# Editing a nanobody against UDP-N-acetylmuramate--alanine ligase

This site on UDP-N-acetylmuramate--alanine ligase poses a mixed chemical problem: its strands and loops place hydrophobic side chains among charged groups and exposed backbone. A binder must cover the oily parts without leaving buried polar groups unpaired.

Target sequence: MESLFSYGTLQYRKVQIETFGRILNGTNDILIGYKLKELKIKNQDVINTSGEENHPIIYKTENKSDFIKGILFKVYKEEIILSDKYEACNYKRINLKFQSGKSGWVYVEK

Starting nanobody (VHH): QVQLQESGGGVVGPGGSLRLACAFSGRTSRIDAVAWFRQTPGEERDFVAAIFADIPGTSYGDFVEGRFTITRDNAKNTVNLQMNFLKPEDTADYYCAARVDDKYSTDYRYWGQGTQVTVSS

Structure prediction before any mutation:
């Protein structure tokens, strides 16, 4: 099983059902050293799934005062492919360590 | 809204200790972190320490080097900063700030008025 940290619309029940066909299980966690900004989504299929034209996106800073609250989900390897399709071209996926000491996948600004 | 008030500043010799308090009130249920920053005239604010509201944990600026400890006192509705082994470089105005849960922003939105710490040689 893989770990996937979500700070945005992948936390939504509707998005999880439409993307994975199930509700995900996760625990709260914190990613330090990142700051959040708003991204306008142009892909209509993503907008229809999330119900929102603006999604959060994060970028690395040098400041430990910057942190992102999110949920670290347990997912199957095959489900990472599905999440990549949903997050689309505006994000890159990297593996990071969280405040809890756990590691997992995160979608960040390219 | 959220109101923040710092206290505990003063004058201390090098190597001394001070304990700052940040009292917060108002609509506090949405606060997801409380932090201390410091500023000297003409300089940008420096991050000192943060404590998370929803998940146990803290974060410290690199210059702290284990000398300061941030804690939360739920009974008093305060966040405290214990400062030990103070150096002249720690002389600054110290501000507490609160961050609220917001899906589009991670900015610290509420700030206190500050409390002066002076470490004199």

All structures and binding effects here are inferred by computation, not observed in experiments. Numbering is sequential along each chain, not by an antibody scheme. Each step edits the binder and is compared with the best design so far; only improvements are carried forward.

## Step 1: Y104F and Y108W

Problem: In CDR3, Y104 touches target E38 and N54, and Y108 touches target S65. They hydrogen-bond to the backbones of N54 and S65, respectively. What do phenylalanine and tryptophan change?

Solution: Predicted affinity is higher, and both edits are kept. F104 loses its hydrogen bond but adds target H55 and P56, while W108 keeps its bond and rests against target F67. Broader ring contact may help, though neither edit can take sole credit.

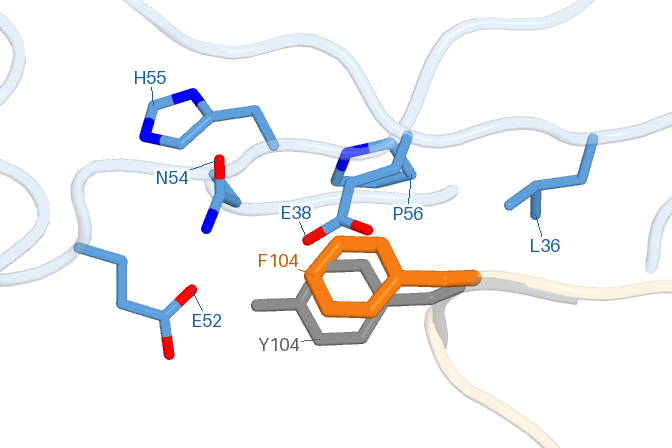
Y104F (old side chain gray, new orange) with target L36, E38, E52, N54, H55 and P56 (blue). Each close-up shows one of several predicted models, with close polar atoms joined by dashes; the text counts only contacts that most of the models share.

## Step 2: F52R

Problem: F52 in CDR2 lies against target I30, F67 and Q99. How does arginine fare there?

Solution: Predicted affinity is about the same, so F52 stays. R52 still touches I30 and F67 and hydrogen-bonds to Q99, suggesting that its aliphatic stem can substitute for the ring.

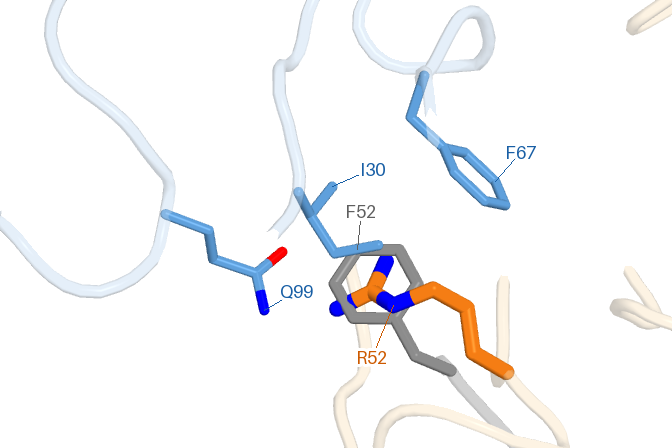
F52R with target I30, F67 and Q99.

## Step 3: I55W and F104Y

Problem: I55 in CDR2 contacts target N28, D29, I30 and K69; binder F104 contacts target E38, N54, H55 and P56. What if both grow?

Solution: The design underperforms in silico. W55 trades D29 and K69 for target S100, while Y104 regains the N54 backbone bond and loses P56. Tryptophan may fit poorly, though this step does not isolate it.

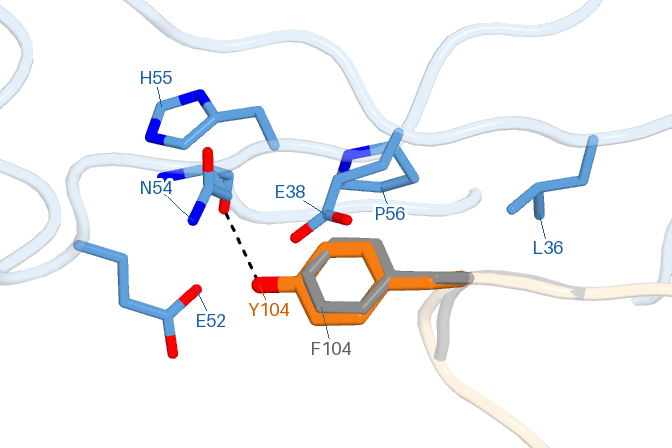
F104Y with target E38, N54, H55 and P56.

## Step 4: A33Y and F52Y

Problem: A33 in CDR1 touches target F67, as does binder F52, which also meets target I30 and Q99. What do two tyrosines do?

Solution: They lower predicted affinity. Y33 adds target K69 and Y52 keeps the same partners, but binder S59 loses its hydrogen bond to the target K64 backbone. Crowding around F67 is one possible cause.

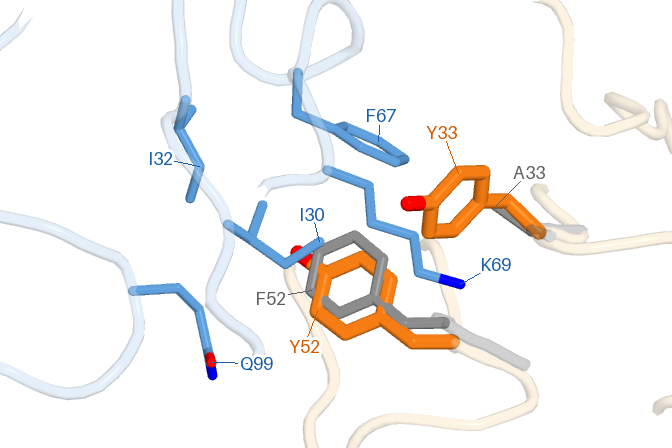
A33Y and F52Y with target I30, I32, F67, K69 and Q99.

## Step 5: G57L and D107N

Problem: G57 in CDR2 grazes target Q99, and D107 in CDR3 forms a salt bridge with target K35. How do leucine and asparagine compare?

Solution: This pair underperforms in silico. L57 gains contact with target I30 and Q99, while N107 offers K35 only a hydrogen bond. Losing the charge pair may outweigh the added contact.

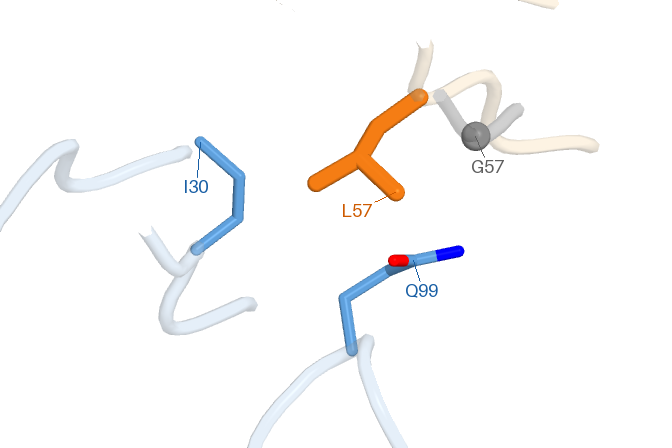
G57L with target I30 and Q99.

## Step 6: A33L and G57F

Problem: Binder A33 meets target F67, and binder G57 only brushes target Q99. What does hydrophobic bulk at both bring?

Solution: Predicted affinity hardly moves. L33 stays on F67, and F57 covers target I30, F67 and Q99. Losses elsewhere, including binder S59's hydrogen bond, may cancel the gains.

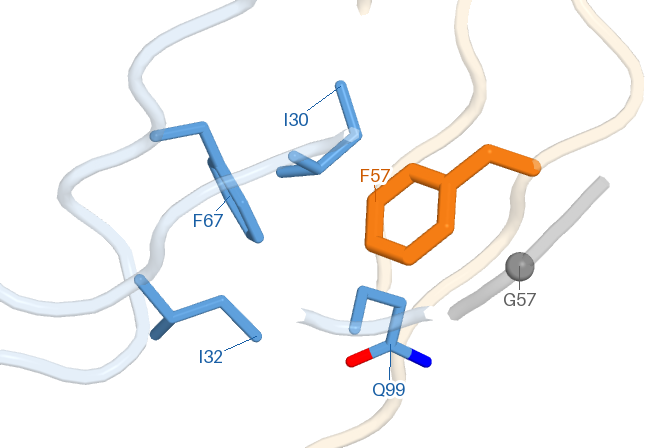
G57F with target I30, I32, F67 and Q99.

## Step 7: P56A and R99I

Problem: P56 in CDR2 skims target Q99. R99 in CDR3 lies against target F67 and hydrogen-bonds to its backbone. What follows from alanine and isoleucine?

Solution: Predicted affinity is far lower. I99 touches F67 but cannot make the bond, A56 has no lasting contact, and binder F104 loses target E38 and N54. The missing bond is a plausible cause, though removing proline may also loosen CDR2.

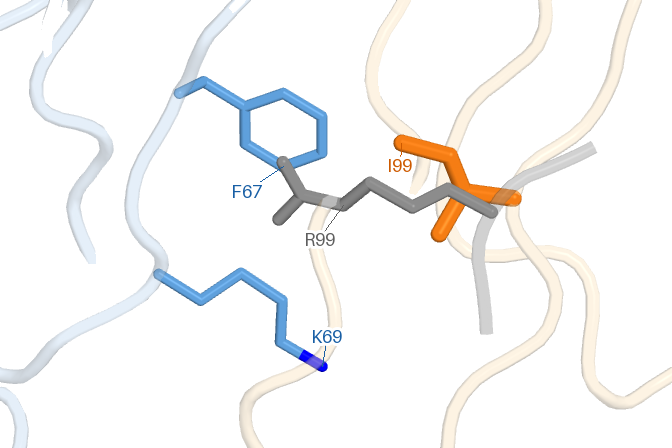
R99I with target F67 and K69.

## Step 8: D101K and K103R

Problem: In CDR3, D101 has no stable partner, while K103 hydrogen-bonds to target Y12 and pairs with target E52. Do lysine and arginine make a difference?

Solution: The design performs about equally in silico. K101 remains unengaged and R103 repeats both interactions, probably because it preserves the positive charge.

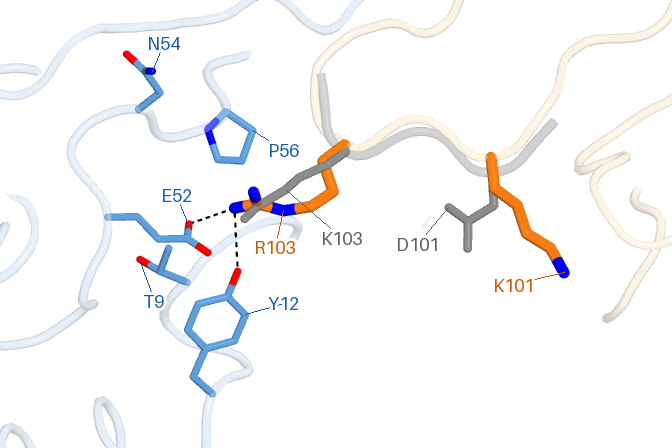
D101K and K103R with target Y12, E52 and N54.

## Step 9: T106N

Problem: T106 in CDR3 touches target L36 and hydrogen-bonds to its backbone. What happens with asparagine?

Solution: It outperforms threonine in silico and is carried forward. N106 hydrogen-bonds to the backbones of target Y34, L36 and F67, and contacts K35 and L36. An amide, with separate donor and acceptor groups, can probably bridge backbone sites that one hydroxyl cannot.

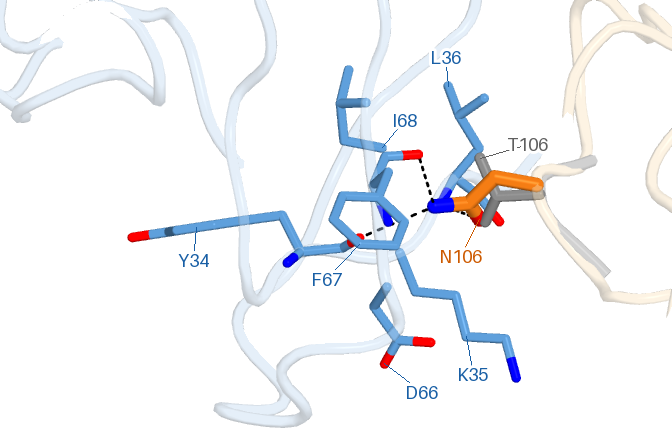
T106N with target Y34, K35, L36 and F67.

## Step 10: F52E and D107E

Problem: Binder F52 now touches target I30 and F67, and binder D107 pairs with target K35. How does glutamate serve at both?

Solution: The result is much lower predicted affinity. E52 contacts target I30, F67 and K69 without a salt bridge, and E107 scarcely meets K35. Both an unpaired charge against hydrophobic residues and the broken bridge could contribute.

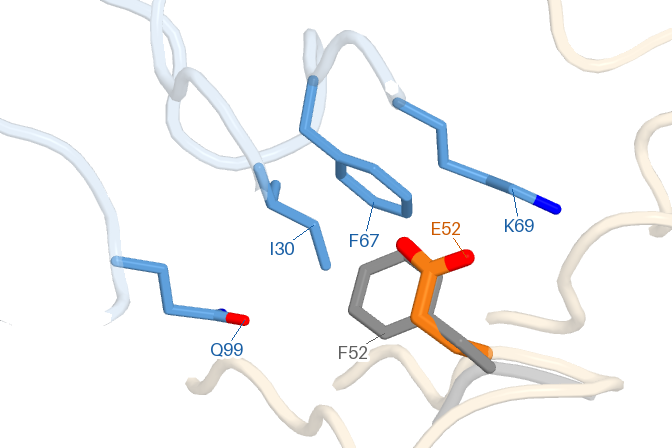
F52E with target I30, F67, K69 and Q99.

## Step 11: F52W and K103R

Problem: Binder F52 rests on target I30 and F67, while binder K103 pairs with target E52. What do larger relatives do?

Solution: Predicted affinity is essentially unchanged. W52 has the same partners, and R103 keeps the bridge and hydrogen-bonds to target Y12. Both seem to fill their predecessors' roles.

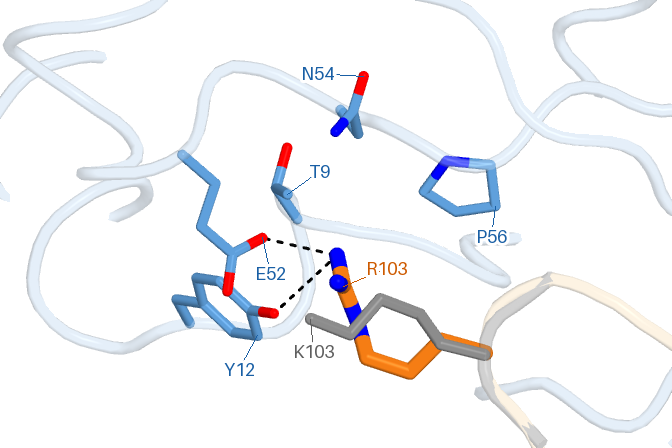
K103R with target Y12, E52 and N54.

## Step 12: D32L and I55V

Problem: D32 in CDR1 now forms a salt bridge with target K69, and binder I55 touches target N28, I30 and K69. How do leucine and valine fare?

Solution: Together they underperform in silico. L32 touches target F67 and K69 with no charge to offer, and V55 exchanges K69 for target D29. Weaker engagement of K69 may explain the drop.

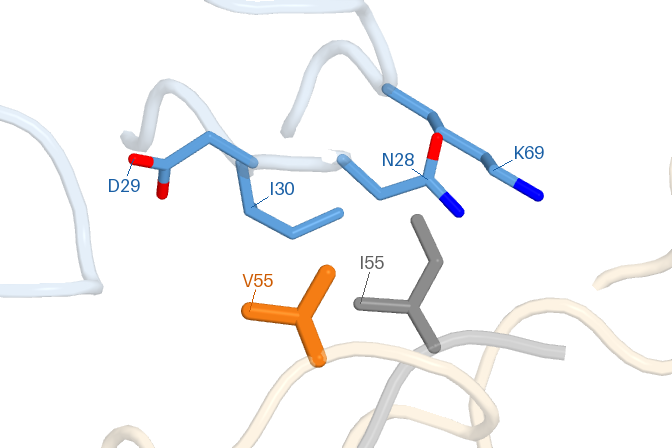
I55V with target N28, D29, I30 and K69.

## Step 13: F104Y and S105E

Problem: In CDR3, F104 contacts target E38, N54, H55 and P56, and S105 grazes target L36. What comes of adding a hydroxyl and a charge?

Solution: Predicted affinity is lower. Y104 keeps its partners and adds the N54 backbone bond, while E105 still only grazes L36. These contacts do not explain the loss, although others rearrange around target F67.

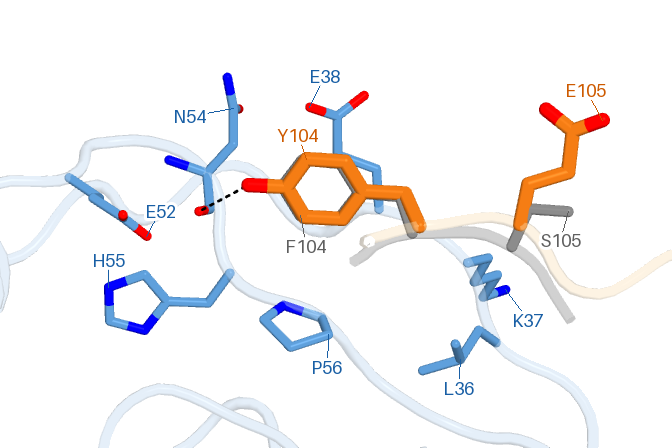
F104Y and S105E with target L36, E38, N54, H55 and P56.

## Step 14: R109K

Problem: R109 in CDR3 makes no sustained contact with the target. Does lysine matter here?

Solution: The two designs are about level in silico. K109 also stays clear of the target, which probably explains the tolerance.

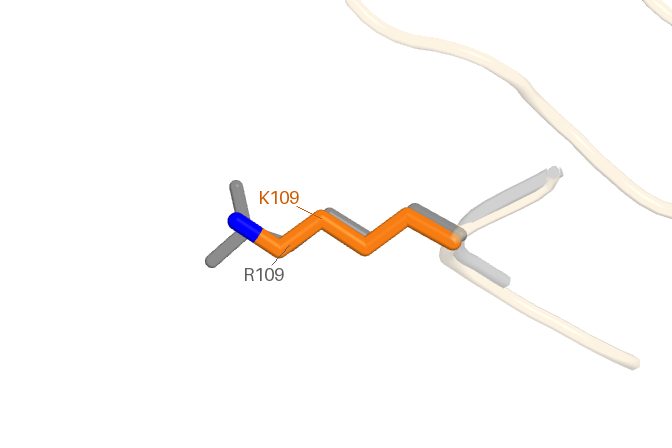
R109K, with no target residue close enough to draw.

## Step 15: F52P and S59A

Problem: In CDR2, F52 touches target I30 and F67, and S59 now touches F67 too. What happens when both shrink?

Solution: The pair outperforms the best design so far in silico, and both edits are kept. P52 retains I30 and F67, A59 only brushes target I32 and K64, and binder D32 and A33 settle against target K69 and F67, respectively. Proline may stiffen the loop, or smaller side chains may allow a closer fit; the two edits are not tested separately.

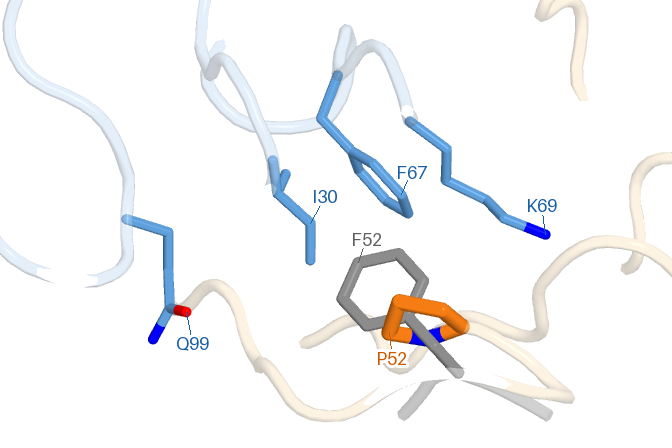
F52P with target I30, F67, K69 and Q99.

## Step 16: D32Y and A59R

Problem: Binder D32 lies against target K69 in a salt bridge, and binder A59 skims target I32 and K64. What do tyrosine and arginine bring?

Solution: The design underperforms by a wide margin in silico. Y32 still touches K69 but swaps the bridge for a backbone hydrogen bond. R59 contacts I32 and brings positive charge close to K64. Repulsion and the lost bridge probably add up.

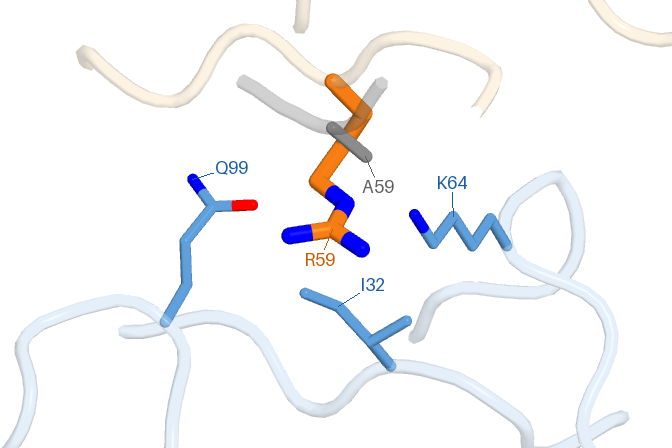
A59R with target I32, K64 and Q99.

## Step 17: T58S

Problem: T58 in CDR2 hydrogen-bonds through its backbone to target Q99. Does removing its methyl group matter?

Solution: Predicted affinity stays about the same, and T58 remains. S58 only brushes Q99, suggesting that the bond contributes little.

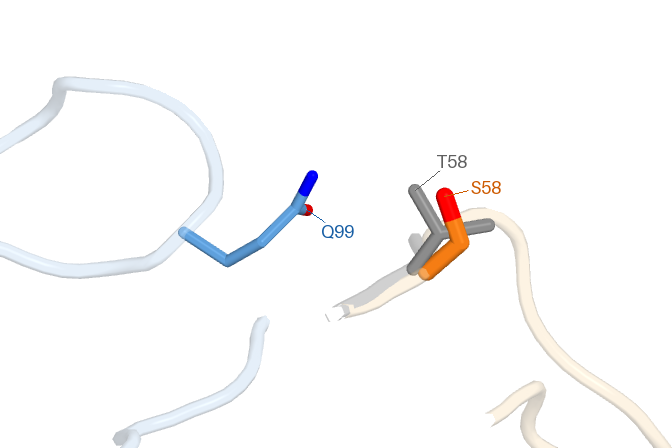
T58S with target Q99.

## Step 18: F104Y

Problem: Binder F104 sits against target E38, N54, H55 and P56. What does tyrosine do on its own?

Solution: It roughly matches phenylalanine in silico, so F104 stays. Y104 keeps those contacts and adds the N54 backbone bond, perhaps just repaying the cost of removing water from its hydroxyl. This points to the accompanying edits as the causes in steps 1, 3 and 13, although the surrounding sequences differ.

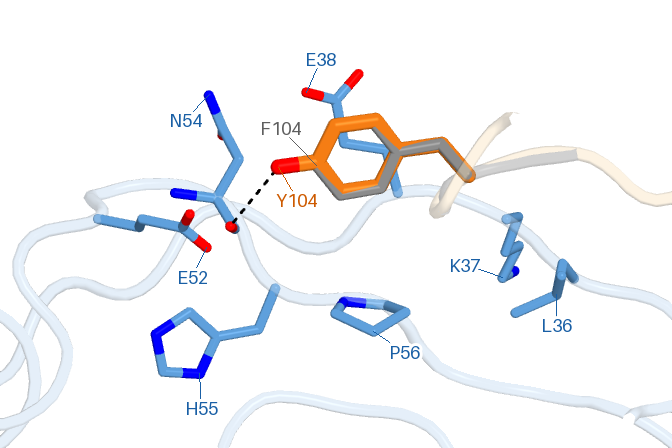
F104Y with target E38, N54, H55 and P56.

## What this target wants from a binder

The best design overall carries F52P, S59A, Y104F, T106N and Y108W. Its predicted affinity is far higher than that of the start, and its interface is modelled with confidence.

Final sequence: QVQLQESGGGVVGPGGSLRLACAFSGRTSRIDAVAWFRQTPGEERDFVAAIPADIPGTAYGDFVEGRFTITRDNAKNTVNLQMNFLKPEDTADYYCAARVDDKFSNDWRYWGQGTQVTVSS

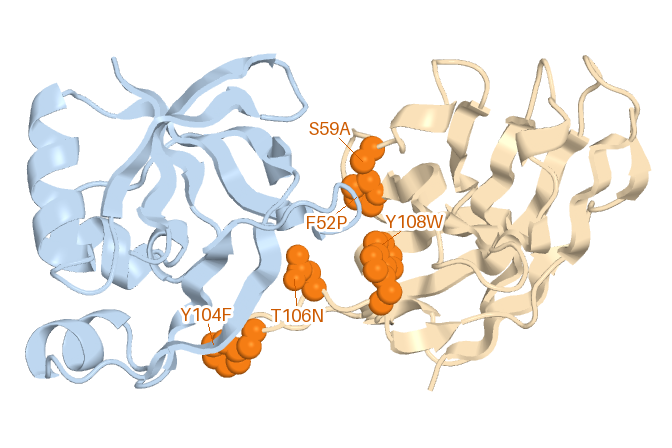
The final complex, with the target pale blue, the binder pale orange and changed side chains as orange spheres.

In CDR3, the predictions favor side chains that hydrogen-bond to the target's backbone: asparagine at 106 most clearly, with arginine at 99 and tryptophan at 108 supported by paired edits. Either phenylalanine or tyrosine suits binder position 104.

Around target I30 and F67, they favor compact binder residues: A33, I55, and P52 together with A59. Position 52 also tolerates arginine or tryptophan, but extra bulk in this region brings no predicted gain.

The favored design pairs its charges: binder D32 and D54 with target K69, binder D62 with target K64, binder D107 with target K35, and binder K103 (or arginine) with target E52. Judging from paired edits, the predictions argue against replacing binder D32, R99 or D107, placing glutamate at 52 or 105, or putting arginine at 59, beside target K64.